# Substitutions in a minibinder against a Cytophagales nuclear pore complex subunit

Target, a nuclear pore complex subunit from Cytophagales (possibly a single domain of it): MEKFFIEPTRVTPLVNFDPEEGILEVKGRSSPENSILFYQKIIDSLDEFAESGGDEFTANFSFEYFNTSSSKCLFDVFKKLSKINDEGKELTINWFYEEDDEDMMEAGEDYADLLDLDFNFREIEEFD

Starting minibinder: NNARLLFSASEDGILPEEFAAKDENGNDIIVVVLRVVLTEADKDDAEKERSGIVVNGVLTHVFYFPPEEEELAKGFALMLLRMKLRRRRAAQ

Predicted starting complex, target first:
Amino acid sequence: MEKFFIEPTRVTPLVNFDPEEGILEVKGRSSPENSILFYQKIIDSLDEFAESGGDEFTANFSFEYFNTSSSKCLFDVFKKLSKINDEGKELTINWFYEEDDEDMMEAGEDYADLLDLDFNFREIEEFD
Amino acid sequence: NNARLLFSASEDGILPEEFAAKDENGNDIIVVVLRVVLTEADKDDAEKERSGIVVNGVLTHVFYFPPEEEELAKGFALMLLRMKLRRRRAAQ
């Protein structure tokens, strides 16, 4: 498993994956030209971590916006996190949202309910 | 064999549709179709949805699930519809 970092752009989020620390961070706006291609590296890395990684994993999501095609990719990301949890690893999911963004908070609730995962909902005043 | 269509989710609700789809191995798959009649509220979303197809002012998204995920696909379709409707209210 290799550590990787993807620089944010106007249409793709920052991604930080550190398998030694057991951390995934996804932050920003997600409207990639090819959502499946963008998220594939995250998906493959989570699969590999589930099979051969350490006993703890933390995933942090700080979306300003994500489009419809990203919604399916995120569903698949949460499926992989569910696998990590089912393998007996200690999973922590933090869902960050701005205090006036009820739609983003409700989106996190939708994923948590759909995949039967516990999210820590973290209200913040404003993303940087 | 025809693919099982799980849902066509639209602003008029969720409607069953018949759709033929198979994976690369020829297995039947579950198809979720989201259809949205474009409005001013959807303008930004339409410009950013690169995997969607626009025909006659209707934006169409198609998603595929393996056969064993039928209940998850139903939940996903409902979630998509809820998110789209929330975005329309926020844009008004």

All structures and effects on binding described here are computed predictions, presumably reasonable but not measured.

## 1. Y64D + L72W

Y64D + L72W was disfavored by the calculation relative to the starting design, which remained the baseline. On binder helix 2, W72 kept the leucine's contact with target F75 and also reached target K79, while strand position 64 only grazed target K72 with either side chain. However, binder H61 and F63 lost their packing against target T68, and R50 left target E33. The changes may have disturbed the fit nearby.

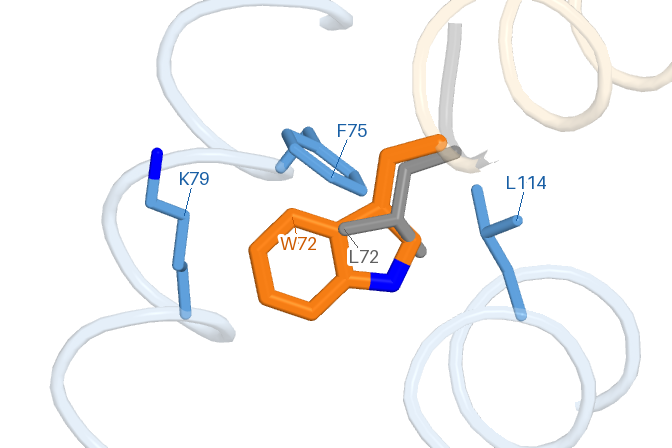
L72W beside target F75, K79 and L114, with the old side chain gray, the new one orange and target residues blue. Only one of the repeated predictions is pictured each time, with dashes for its possible hydrogen bonds; only those that persist from model to model count as bonds in the text.

## 2. R50P + L80P + R86Q

R50P + L80P + R86Q gave a predicted loss. Loop residue 50 still touched target E33, but P80 gave up the leucine's contact with target T68. Q86 lay against target F66 instead of forming the arginine's salt bridges to target E106 and D110, and the binder shifted. Both the lost charge pairing and a proline within helix 2 were plausible causes.

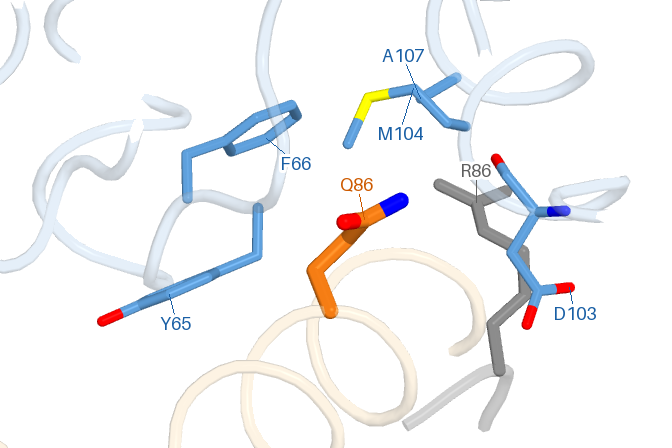
R86Q near target Y65, F66, D103, M104 and A107, with the old binder laid onto the new pose.

## 3. K48G + E69K

K48G + E69K was predicted to impair binding. K48, on helix 1, had formed a backbone hydrogen bond to target N67, which glycine only brushed. Reversing the charge at loop position 69 removed a salt bridge to target K79. These losses apparently outweighed any relief from removing the positive charge near target R29.

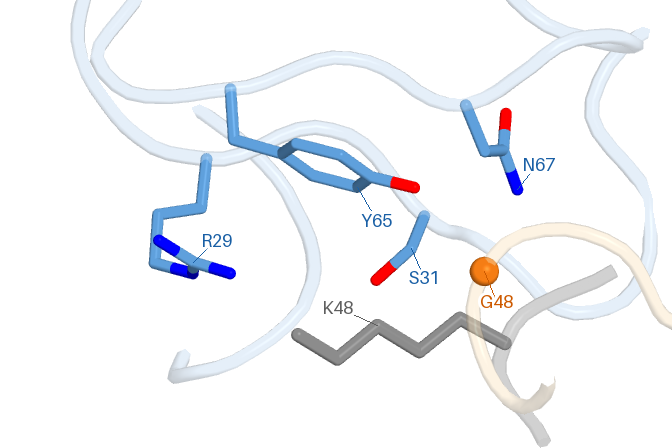
K48G near target R29, S31, Y65 and N67.

## 4. L59R + F76W

L59R + F76W produced a large predicted gain and became the baseline. Strand position 59 had no lasting target contact before or after. On helix 2, W76 still packed against target K72 and F75 but exchanged target S71 for L114. Binder K48 and E49 also gained backbone hydrogen bonds to target S31 and N67, respectively. Broader hydrophobic contact or a better seated helix 1 may have helped, but neither substitution was tested alone.

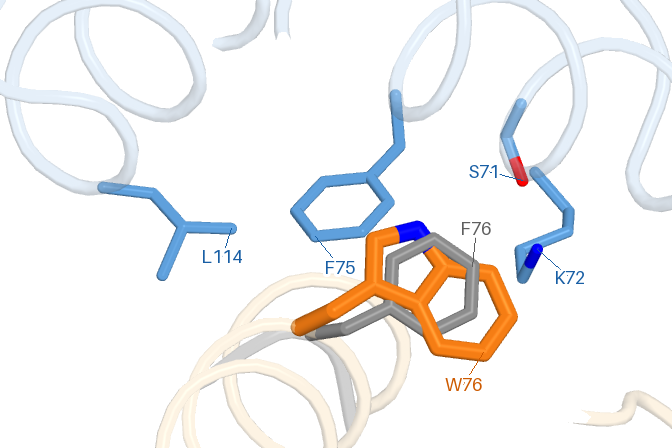
F76W among target S71, K72, F75 and L114.

## 5. R87E

R87E was predicted to be tolerated, with no clear change, and was not retained. The helix 2 arginine had only skimmed target F66 and D103, and glutamate made no persistent contact. Although binder K84 lost its packing against target T68, position 87 seemed to contribute little in this baseline.

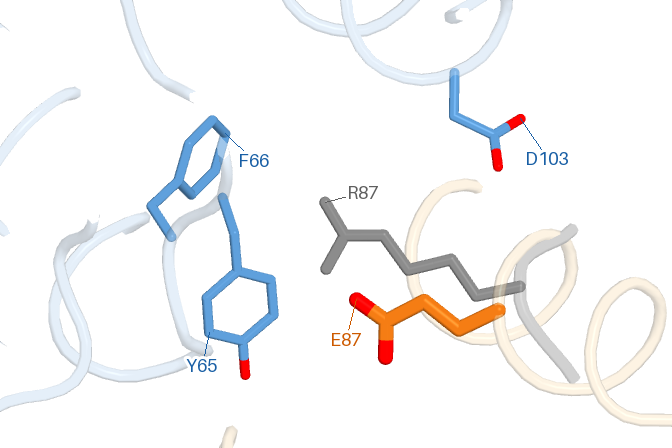
R87E near target Y65, F66 and D103.

## 6. F63Y

With F63Y, the modelled interface deteriorated sharply. Both rings, projecting from strand 5, packed against target T68, S69 and K72. Nearby, binder E49 lost its backbone hydrogen bond to target N67 and R50 left target V11 and S31, despite new contacts with target Y65 elsewhere. The added hydroxyl may have been hard to accommodate without displacing this neighboring segment.

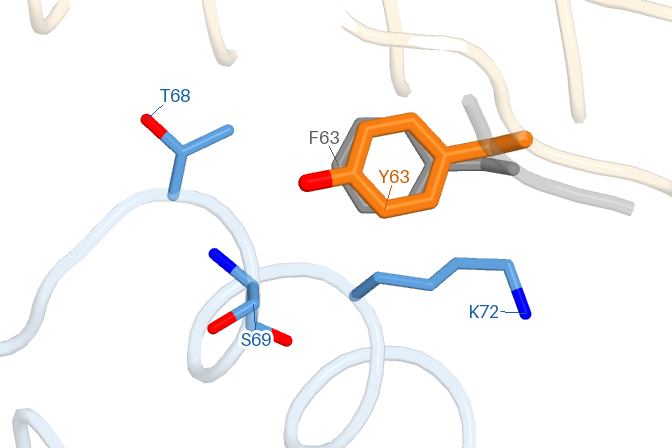
F63Y against target T68, S69 and K72.

## 7. H61Q + K84Q

H61Q + K84Q led to a predicted loss. Strand residue Q61 still packed against target T68, and Q84 on helix 2 kept the lysine's hydrogen bond to that threonine but not its packing. Binder K48 and E49 rearranged, losing their backbone hydrogen bonds to target S31 and N67 while gaining others. Preserving a hydrogen bond to target T68 was apparently not enough.

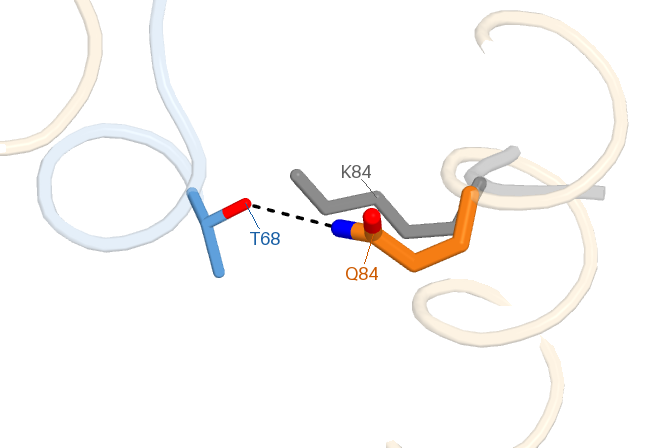
K84Q beside target T68.

## 8. S51N + M83K

S51N + M83K was strongly disfavored by the calculation. In the loop, N51 still hydrogen-bonded to target S69, but its backbone partner changed from that residue to target E33. On helix 2, M83 had packed against target F66 and A107, which lysine scarcely reached. A charge probably suited this nonpolar patch poorly, although the larger loop residue may also have mattered.

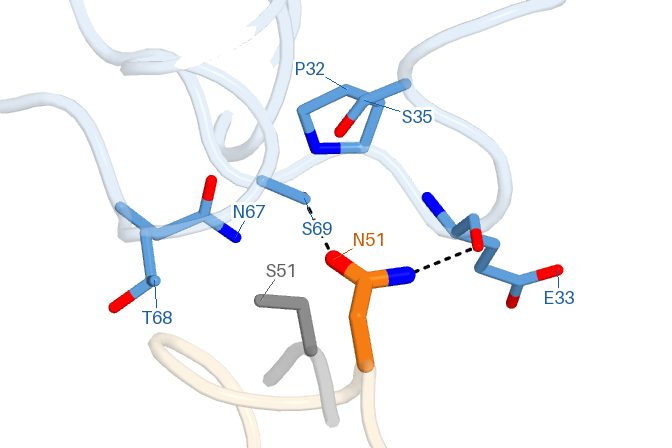
S51N near target P32, E33, S35, N67, T68 and S69.

## 9. P66T + W76F + K84H

P66T + W76F + K84H was predicted to improve binding, and all three were carried forward. Loop position 66 stayed clear of the target. The restored F76 regained target S71 in place of L114, and H84 kept the hydrogen bond to target T68. Binder E49 gained packing against target N67, and R50 formed a salt bridge to target E33. The credit could not be divided, but tryptophan at 76 was evidently dispensable in this combination.

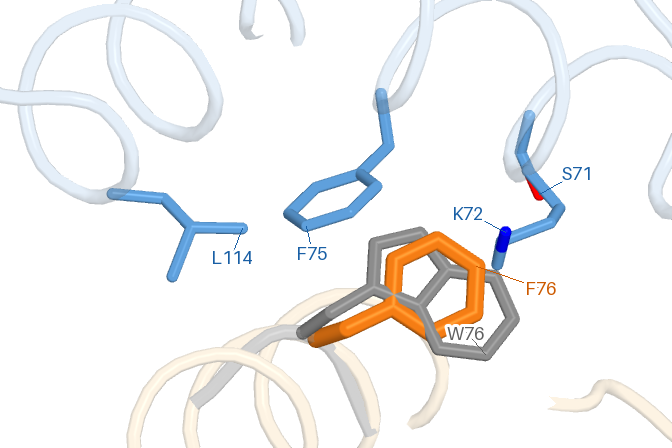
W76F among target S71, K72, F75 and L114.

## 10. K48Q + F63E

K48Q + F63E was predicted to be severely damaging, and no reliable binding arrangement emerged. K48 had packed against target Y65 and hydrogen-bonded through its backbone to target S31, while F63 had covered target T68, S69 and K72. Replacing that ring with a carboxylate was a likely cause, consistent with this position's sensitivity to tyrosine.

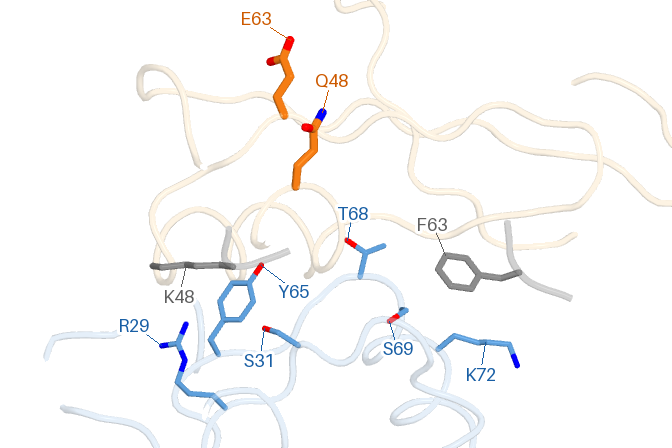
F63E and K48Q laid onto the earlier design's pose, near target R29, S31, Y65, T68, S69 and K72.

## 11. K48E + S51T + M83L

K48E + S51T + M83L brought a large predicted loss. E48 now hydrogen-bonded to target Y65 and T68, while binder E49 lost its packing against target N67 and T68. T51 touched target S69 without the serine's hydrogen bond, and L83 only grazed target F66. The new glutamate may have displaced its neighbor, and branched leucine may have lacked methionine's reach.

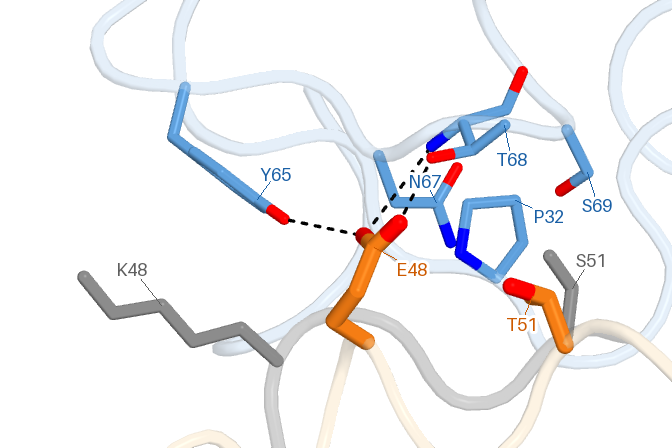
K48E and S51T near target P32, Y65, N67, T68 and S69, with the old binder laid onto the new pose.

## 12. R50I + L80Y + R86H

R50I + L80Y + R86H was heavily disfavored, and the calculation could not place the binder with confidence. R50 had contacted target V11, S31 and E33, and R86 had formed salt bridges to target E106 and D110. Neither replacement offered arginine's length and full charge. Tyrosine also added bulk where L80 had lightly touched target T68 and S71, so several causes were possible.

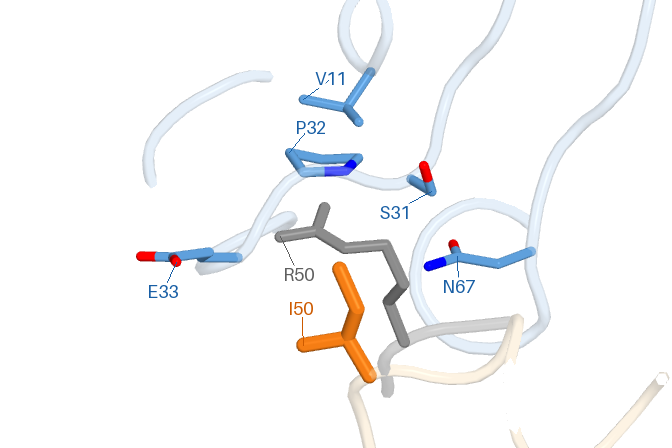
R50I near target V11, S31, P32, E33 and N67.

## 13. A91K

A91K was predicted to be advantageous and joined the baseline. Neither side chain at this position, near the end of helix 2, had a stable target contact, and binder R50 lost its salt bridge to target E33. The contacts did not explain the gain, though a distant attraction to the acidic target was conceivable.

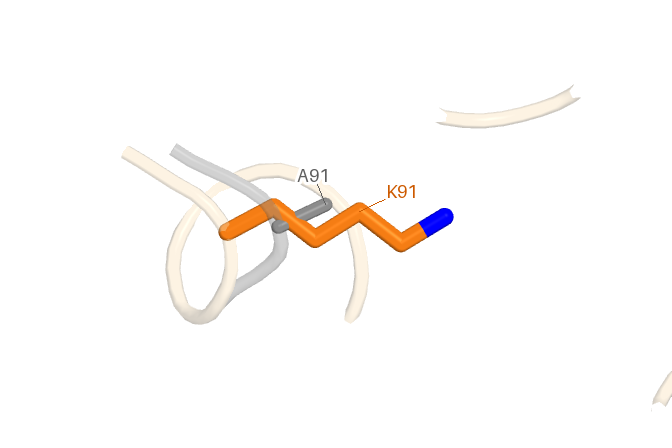
A91K, with no target residue close enough to be drawn.

## 14. R50I + L72F + R87Y

R50I + L72F + R87Y was predicted to impair binding greatly. I50 kept only the contact with target E33, losing target V11 and the hydrogen bond to the backbone of target S31. F72 touched target F75 and L114, as leucine had. Y87 packed against target Y65 but lacked the hydrogen bonds that R87 by then made to it and to the backbone of target F66. Binder K48 and E49 also lost backbone hydrogen bonds, suggesting a loosened polar network.

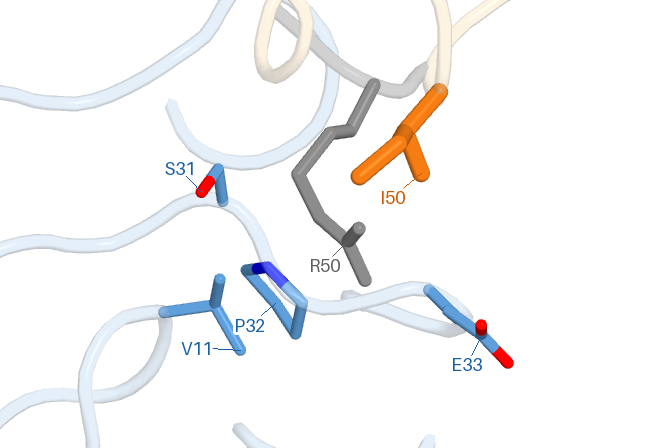
R50I beside target V11, S31, P32 and E33.

## 15. R50K + R87P

Under R50K + R87P, the modelled interface deteriorated markedly. K50 lost the arginine's packing and its hydrogen bond to target S31, and lay near the like-charged target R10. P87 left target Y65 and F66 and may have distorted helix 2. Positive charge alone did not preserve the contacts at position 50, although the proline could have caused much of the loss.

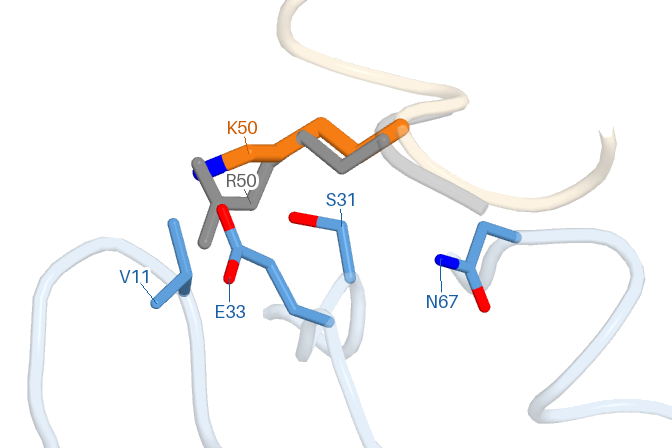
R50K near target V11, S31, E33 and N67.

## 16. F65L

F65L resulted in a predicted loss. The strand 5 leucine still packed against target K72 and F75, but binder Y64 lost its backbone hydrogen bond to target K72. The broad aromatic ring probably filled this site better and helped position the strand.

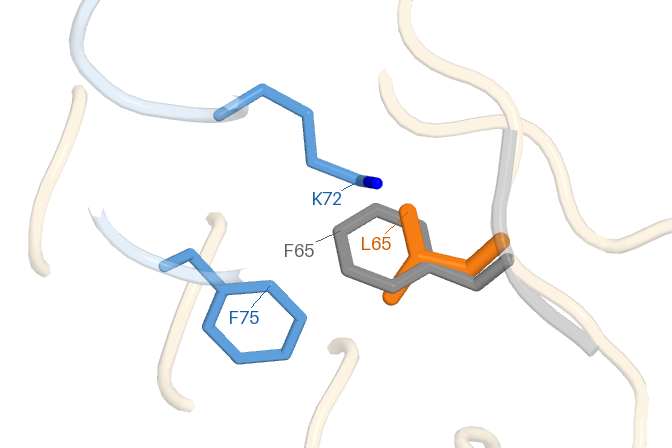
F65L against target K72 and F75.

## 17. F76Y + M79K

F76Y + M79K was predicted to be highly damaging. Y76 kept the ring's packing and added hydrogen bonds to target S71 and the backbone of target K72. Along the same helix, K79 touched target D110 without forming a salt bridge and lost methionine's contact with target Y111. Binder Y64 again lost its backbone hydrogen bond. Burying polar groups may have cost more than the new bonds returned.

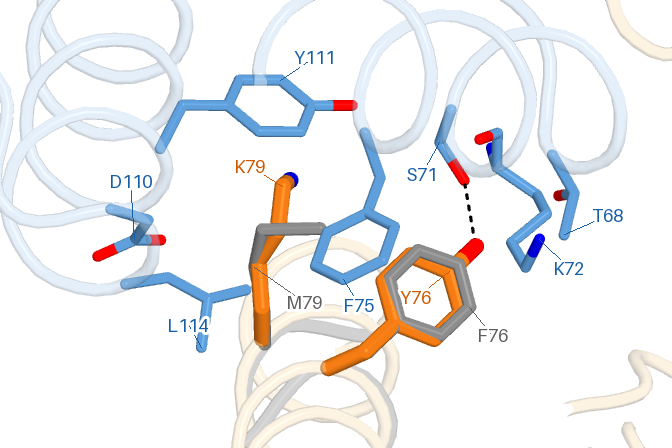
F76Y and M79K among target T68, S71, K72, F75, D110, Y111 and L114.

## 18. A90K

A90K left predicted binding essentially unchanged and was not kept. Near the end of helix 2, lysine packed against target D103, which alanine had just brushed, but formed no salt bridge. This peripheral contact seemingly added little.

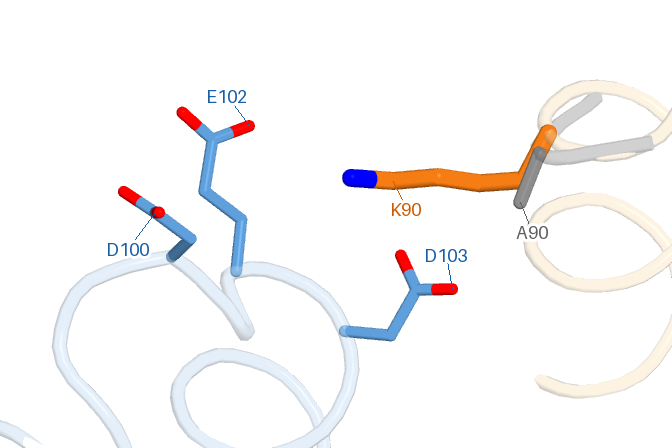
A90K near target D100, E102 and D103.

## 19. R86K

R86K was disfavored by the calculation. Lysine retained the packing against target D103 and the salt bridge to target E106, but lost the bridge to target D110. A new hydrogen bond from binder S51 to target S69 did not compensate. Arginine's broad guanidinium group probably spanned the acidic side chains better.

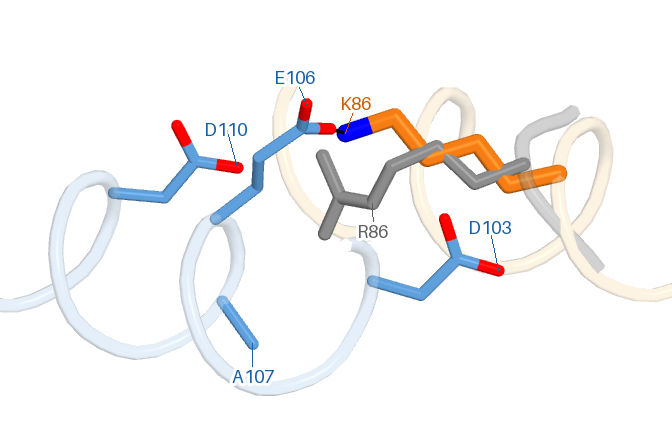
R86K near target D103, E106, A107 and D110.

## What the predictions favor

The best design was mutant 13, which carried L59R + P66T + K84H + A91K. It had a confidently modelled interface and a large predicted gain over the start, although only H84 among these residues contacted the target.

Final sequence: NNARLLFSASEDGILPEEFAAKDENGNDIIVVVLRVVLTEADKDDAEKERSGIVVNGVRTHVFYFTPEEEELAKGFALMLLRMHLRRRRAKQ

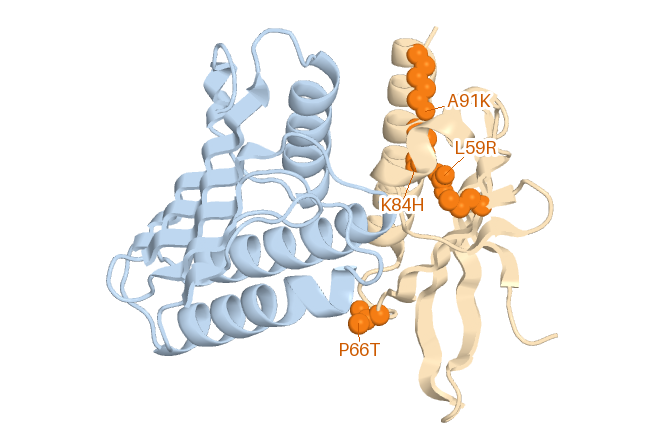
The final complex, with the target pale blue, the binder pale orange and side chains that differ from the start shown as orange spheres.

The predictions favored nonpolar packing along the target helix bearing T68, S71, K72 and F75. Single substitutions supported phenylalanine at binder positions 63 and 65. Combined mutants suggested keeping L72, phenylalanine or tryptophan at 76, and methionines at 79 and 83 against target Y111 and F66.

Around this core, the favored binder offered R86 to target E106 and D110, with R82 also pairing with D110, and E69 to target K79. The binder segment K48, E49, R50 and S51 hydrogen-bonded to target S31 and N67 through S69, while H84 bonded to target T68. Every mutant that altered position 48, 50 or 51 was disfavored, though always alongside other substitutions.

The calculations argued against hydroxyls or charges in the nonpolar core, prolines in helix 2, and replacing R86 even with lysine. Additional contacts alone did not ensure a predicted gain, particularly when existing backbone hydrogen bonds were lost.